# Substitutions in a minibinder against an NTP transferase domain-containing protein

The target is an NTP transferase domain-containing protein from Thalassotalea.

Target sequence: MRGNNTCLGVVLAGGLSSRMGQNKAQLLHPKQQNMLSFSSALLTDVGVDGVVQSIGYNTQPTGANQIADKYPNLGPLGGIATVFETTPHVHSYLILPVDLPLLSAQCLSQLKQVGQLSQMACHFSDHYLPLYLPRTAMTELFFQNLKTSQANASKLTTKKDKSLSIRQLLKQIQHRAIGLDRAHQQQLFNCNTAEQWQQATNQLTLRVNDYE

Starting minibinder sequence: SLRARVLRFLRELRRAIREFLAERGDDDEIQHYLRGVEILLERTRYAPDEQIESLARQAIFVRRRFERARRRRQ

All structures and binding outcomes here are computed predictions, not measurements.

## Mutant 1

What does F61W, in the binder's helix 3, do to the starting design?

Predicted affinity rises. Like Phe61 before it, Trp61 rests against the target's Met138, Ile173 and Gln174, and its larger ring probably covers this partly hydrophobic patch more fully. The binder's Tyr33 loses contact with Met138, but the mutant still becomes the reference, the design to beat and build on.

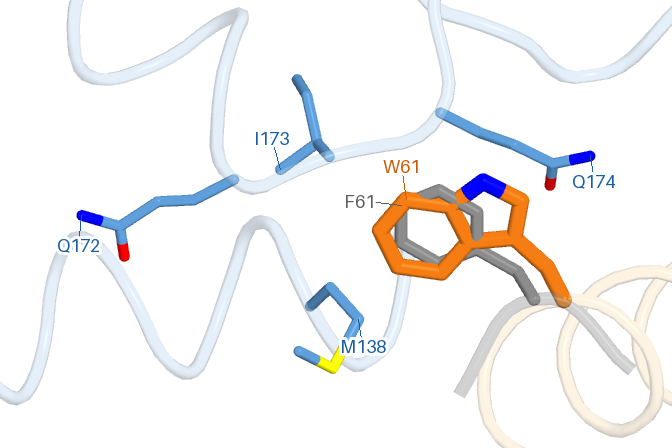
F61W beside target Met138, Gln172, Ile173 and Gln174, with the old side chain gray, the new one orange and target residues blue. In every panel, a dashed line is a polar contact in that particular model; some don't hold up in repeat predictions, and the text doesn't count them.

## Mutant 2

What happens with W61I at the same position?

Predicted affinity falls sharply. The mutant has no reliable modelled placement, so its contacts cannot be read. Isoleucine is hydrophobic too, but a short, branched chain probably cannot span target Met138, Ile173 and Gln174 as an aromatic ring does. Trp61 stays.

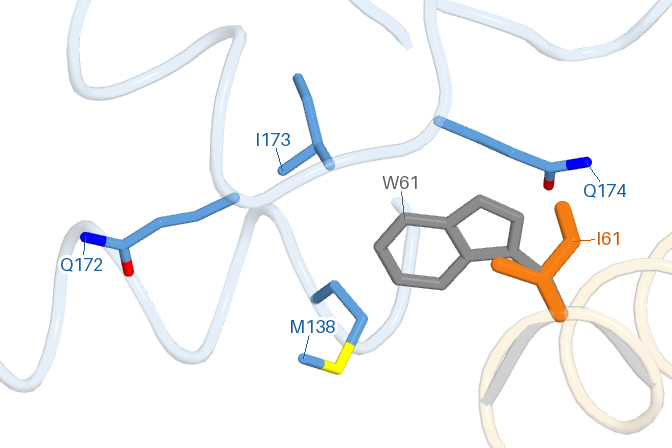
W61I, overlaid on the reference pose, with target Met138, Gln172, Ile173 and Gln174.

## Mutant 3

How does the binder respond to H32I in helix 2 together with D49E in helix 3?

Predicted affinity rises. His32 lay against target Met138 and Leu141, whereas Ile32 meets Gln172, and the binder's Tyr33 regains Met138. Position 49 has no lasting target contact with either acid. The rearrangement around position 32 is a plausible cause, but neither substitution is tested alone. Both enter the reference.

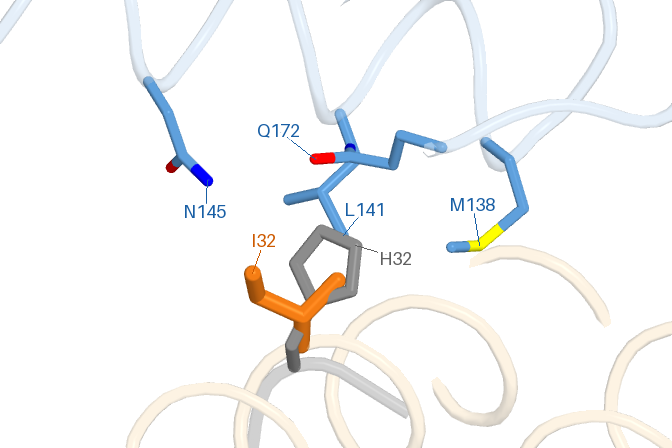
H32I with target Met138, Leu141, Asn145 and Gln172.

## Mutant 4

What follows from I32D, I39M and L41R, all in helix 2?

Predicted affinity falls steeply, and no dependable complex emerges. In the reference, Ile32 touches target Gln172, Ile39 sits against target Ala137 and Leu141, and the binder's Leu41 makes no steady contact. Lost hydrophobic packing or a disturbed binder fold could be responsible, but the three effects cannot be separated. The reference stands.

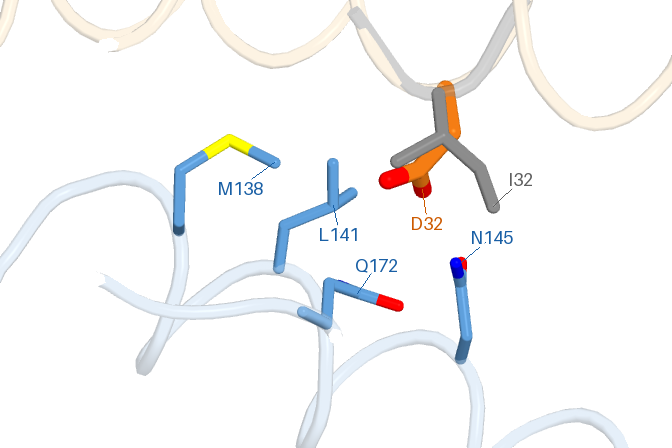
I32D, overlaid on the reference pose, with target Met138, Leu141, Asn145 and Gln172.

## Mutant 5

How does I32D fare alongside Q31G and R35K, also in helix 2?

Predicted affinity rises. Asp32 trades the contact with target Gln172 for one with Leu141 and hydrogen-bonds to Asn145, whose amide suits a carboxylate partner. Lys35 leans on Leu141 as Arg35 did, position 31 stays off the interface, and the binder's Trp61 loses a contact with Gln172.

The hydrogen bond may contribute, though the credit belongs to the set. Asp32 is evidently acceptable in this setting, which shifts suspicion for mutant 4 toward its other substitutions. This mutant is the new reference.

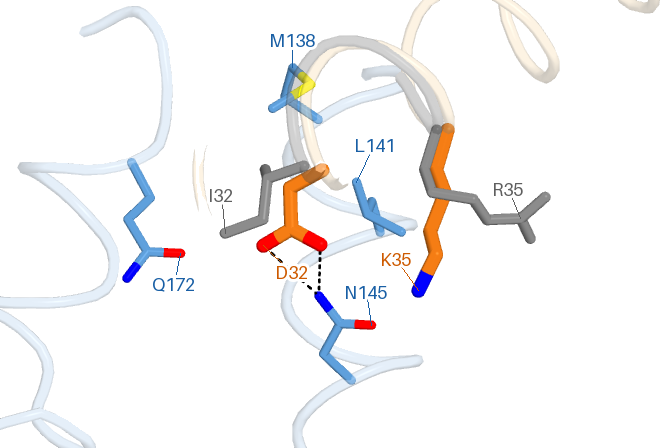
I32D and R35K with target Met138, Leu141, Asn145 and Gln172.

## Mutant 6

What is the effect of R18E in helix 1 combined with I39M?

There is a large fall in predicted affinity. Position 18 stays clear of the target, while Met39 keeps target Ala137 but lets go of Leu141. The binder's Asp32 also loses Leu141, Tyr33 loses Met138, and Gln58 no longer hydrogen-bonds to the backbone of Ala137.

Binder Arg43 gains contacts with Thr136 and Ala137, and Arg57 bonds to the backbone of Ser118, apparently without compensating. Neither substitution is kept.

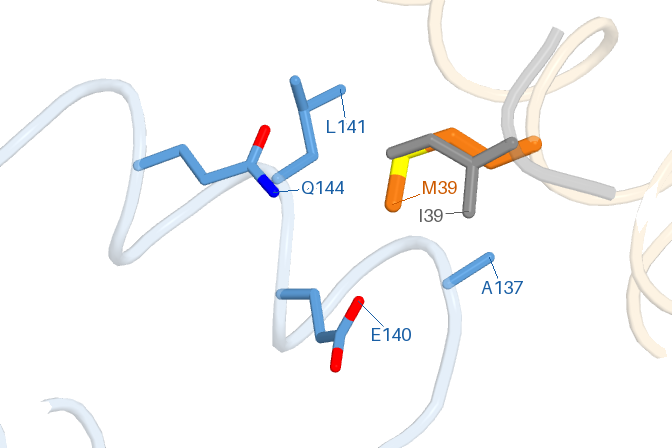
I39M with target Ala137, Glu140, Leu141 and Gln144.

## Mutant 7

What if I39M is paired with D26P, in a binder loop?

Predicted affinity again falls a long way. Position 26 has no stable target contact before or after. Met39 touches target Ala137 and Glu140 in place of Ala137 and Leu141, and binder Gln58 loses its hydrogen bond, although Arg43 and Trp61 add contacts. Flexible, unbranched methionine may fit between Ala137 and Leu141 less snugly than isoleucine. The reference is unchanged.

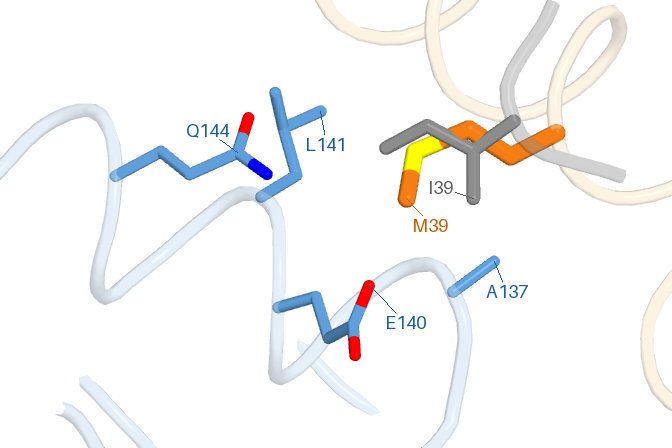
I39M with target Ala137, Glu140, Leu141 and Gln144.

## Mutant 8

Where do S54T, R57N and R70A, all in helix 3, leave the binder?

Predicted affinity falls markedly. Thr54 settles against target Gln119, which Ser54 only grazed. Arg57 brushed Ser118, Gln119 and Gln174, while the shorter Asn57 brushes only Gln174. Position 70 is away from the interface. Binder Gln58 loses its bond to the Ala137 backbone, which may matter, but these modest changes do not fully explain so large a drop. All three are discarded.

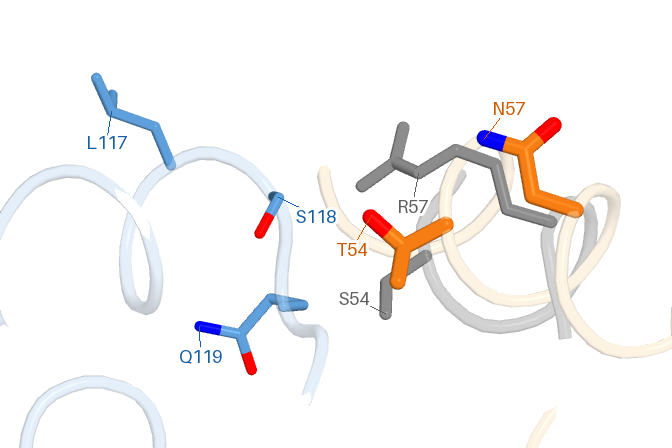
S54T and R57N with target Leu117, Ser118 and Gln119.

## Mutant 9

What comes of combining Y33L, I39K and Q58M?

Predicted affinity falls heavily, leaving no trustworthy pose to inspect. Each substitution alters an interface residue. Leu33 removes the ring that met target Met138, and Lys39 brings a charge to the nonpolar Ala137 and Leu141. Met58 lacks the amide with which Gln58, lying against Thr136, bonded to the Ala137 backbone. Any of these could hurt, and none is adopted.

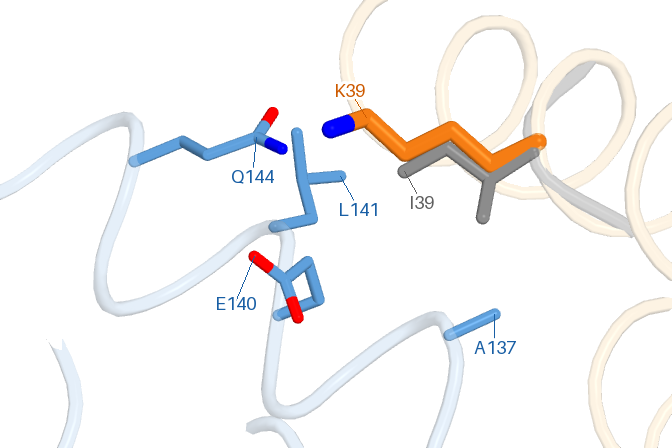
I39K, overlaid on the reference pose, with target Ala137, Glu140, Leu141 and Gln144.

## Mutant 10

How does S54T perform with R65K, farther along helix 3?

Predicted affinity falls substantially. Thr54 again meets target Gln119. Arg65 hydrogen-bonded to the backbone of target Lys171, but Lys65 only skims that residue, and binder Gln58 loses its backbone bond too. Lysine preserves the charge but lacks arginine's reach and broad hydrogen-bonding head, a likely disadvantage here. The reference holds.

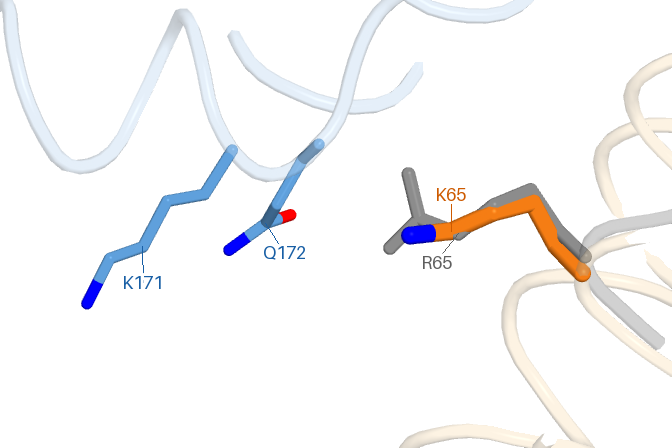
R65K with target Lys171 and Gln172.

## Mutant 11

What happens when S54T accompanies G36L and V37A in helix 2?

Predicted affinity is essentially unchanged. Leu36 presses against target Ala137, Met138 and Leu141, which Gly36 scarcely reached. Position 37 remains out of contact, and Thr54 meets Gln119.

The binder's Arg43, Gln58 and Trp61 gain contacts, but Tyr33 loses Met138, Ile39 loses Leu141, and Arg43 loses its hydrogen bond to the Arg135 backbone. Leucine seems to displace existing interactions about as much as it adds new ones. The result also suggests that S54T alone does not account for mutants 8 and 10. The reference is retained.

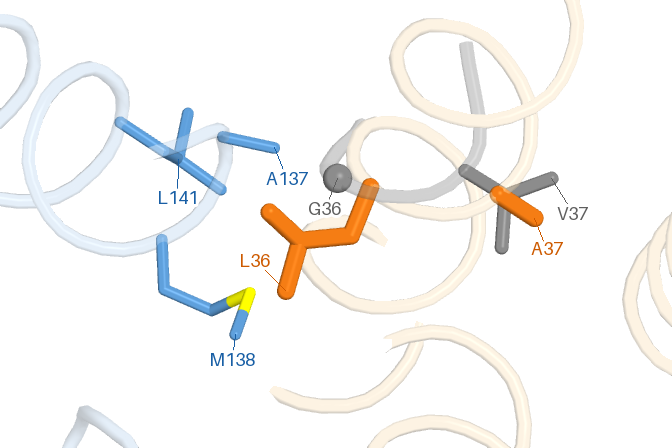
G36L and V37A with target Ala137, Met138 and Leu141.

## Mutant 12

What do Y33V and G36R do together?

Predicted affinity falls sharply, and the binder's position becomes uncertain. Val33 gives up the ring that reached target Met138. Arg36 introduces a long, charged side chain where glycine faced Ala137, Met138 and Leu141. Since leucine could be accommodated there, burying a charge may be a greater problem than bulk, though Y33V could also be responsible. Both are dropped.

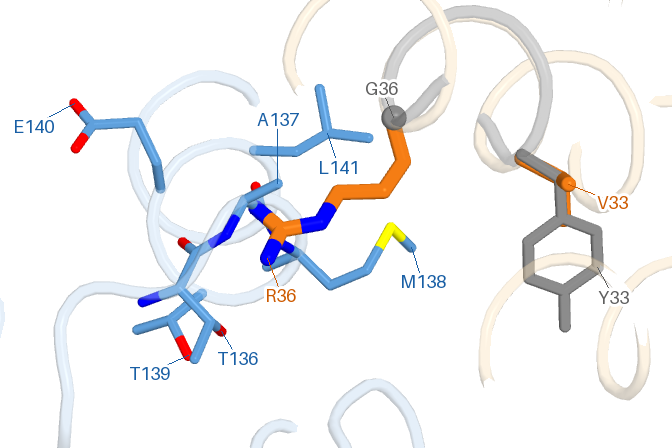
G36R and Y33V, overlaid on the reference pose, with target Thr136, Ala137, Met138, Thr139, Glu140 and Leu141.

## Mutant 13

How does the combination of G36A, L40E and R57K turn out?

It brings a large fall in predicted affinity. Ala36, like glycine, hardly reaches the target. Glu40 only grazes target Ala137, against which Leu40 rested, and Lys57 keeps just a faint touch on Gln174. Binder Arg43 gains Thr136, while Gln58 loses its backbone bond. Putting a carboxylate beside nonpolar Ala137 is a plausible cause, though it is not isolated. Nothing is carried forward.

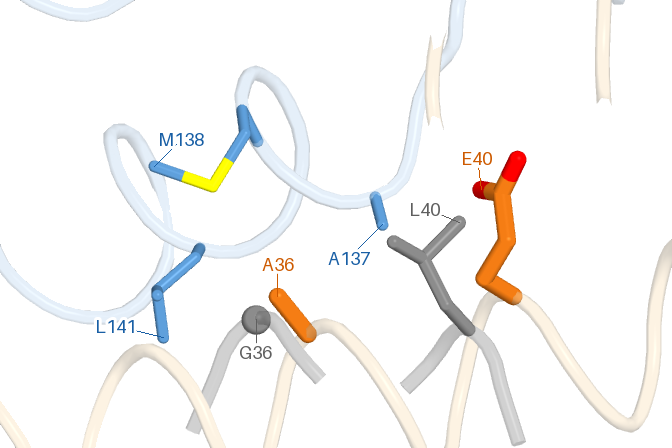
G36A and L40E with target Ala137, Met138 and Leu141.

## Mutant 14

What results from G36L together with Q51A and W61F?

Predicted affinity falls far below that of the reference. Leu36 makes the same contacts as in mutant 11, with the same losses at binder Tyr33, Ile39 and Arg43. Ala51 gives up a marginal contact with target Asn4. Phe61 keeps Met138, Ile173 and Gln174 and adds Gln172, while binder Arg57 gains hydrogen bonds to Ser118 and Gln174.

The contacts alone do not explain the fall. Mutant 1 favored tryptophan over phenylalanine, so the smaller ring is a reasonable suspect. The reference remains.

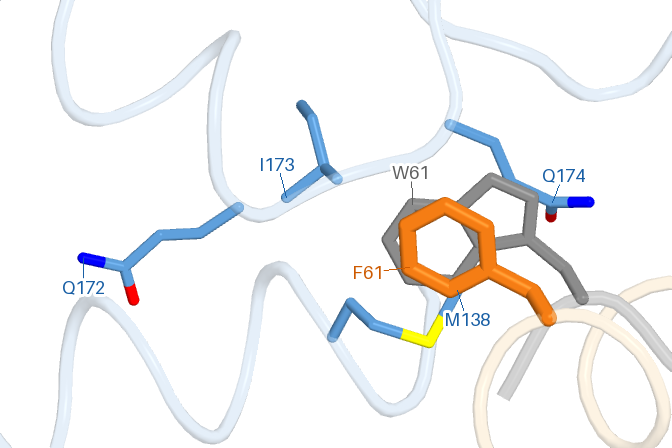
W61F with target Met138, Gln172, Ile173 and Gln174.

## Mutant 15

What does I39M do in the company of E19R, in helix 1?

Predicted affinity falls steeply. Position 19 makes no lasting target contact. Met39 holds target Ala137 but loses Leu141, and Gln58's backbone bond disappears while binder Arg43 and Arg57 gain contacts. Every mutant carrying I39M fares much worse despite different accompanying substitutions, which strongly suggests that methionine is the problem. The reference is kept.

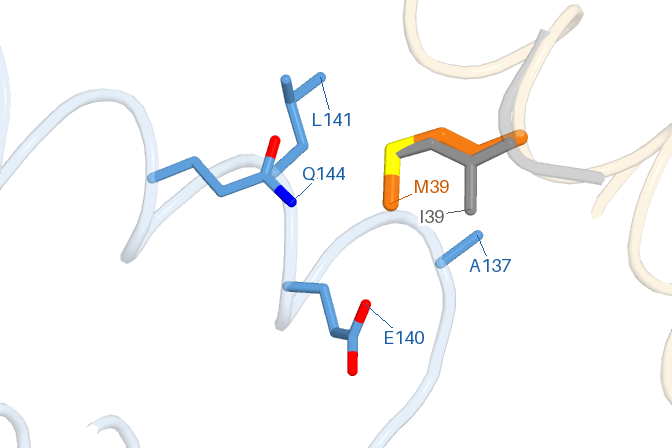
I39M with target Ala137, Glu140, Leu141 and Gln144.

## What this target wants from a binder

The best design is mutant 5, which differs from the start by Q31G, H32D, R35K, D49E and F61W. Its modelled interface is confident and its predicted affinity is far higher.

Final sequence: SLRARVLRFLRELRRAIREFLAERGDDDEIGDYLKGVEILLERTRYAPEEQIESLARQAIWVRRRFERARRRRQ

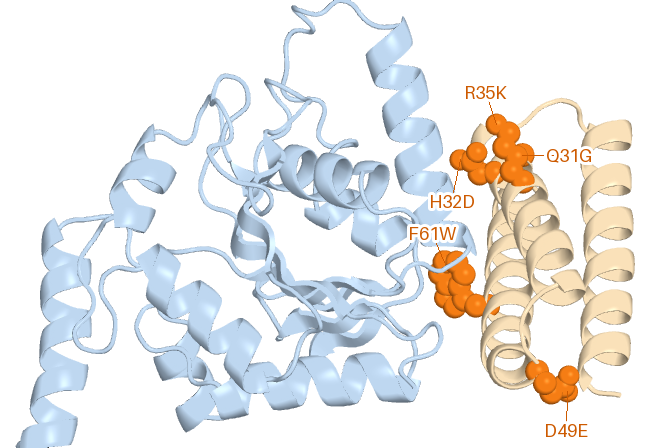
The final complex, with the target pale blue, the binder pale orange and side chains that differ from the start as orange spheres.

The predictions favor hydrophobic cover for the target's Ala137, Met138, Leu141 and Ile173. The clearest preferences in the binder are a large aromatic ring at 61, with tryptophan the best tried, and branched isoleucine at 39. Tyr33 and Val62 on Met138, Leu40 on Ala137 and the aliphatic stem of Lys35 on Leu141 complete the cover.

Around it, the favored design places hydrogen-bonding side chains. Binder Asp32 pairs with Asn145, Gln58 with the Ala137 backbone, and Arg65 with the Lys171 backbone. Arg43 bonds to the Arg135 backbone and forms a salt bridge with Glu140. The Gln58 bond is missing from many mutants with lower predicted affinity, so it appears worth protecting.

The predictions argue against a smaller side chain at 61 and methionine at 39. Less certainly, because these come only in combinations, they disfavor charges at 36, 39 or 40, loss of the ring at 33, and lysine at 65. Extra contacts that displace existing ones bring no predicted gain.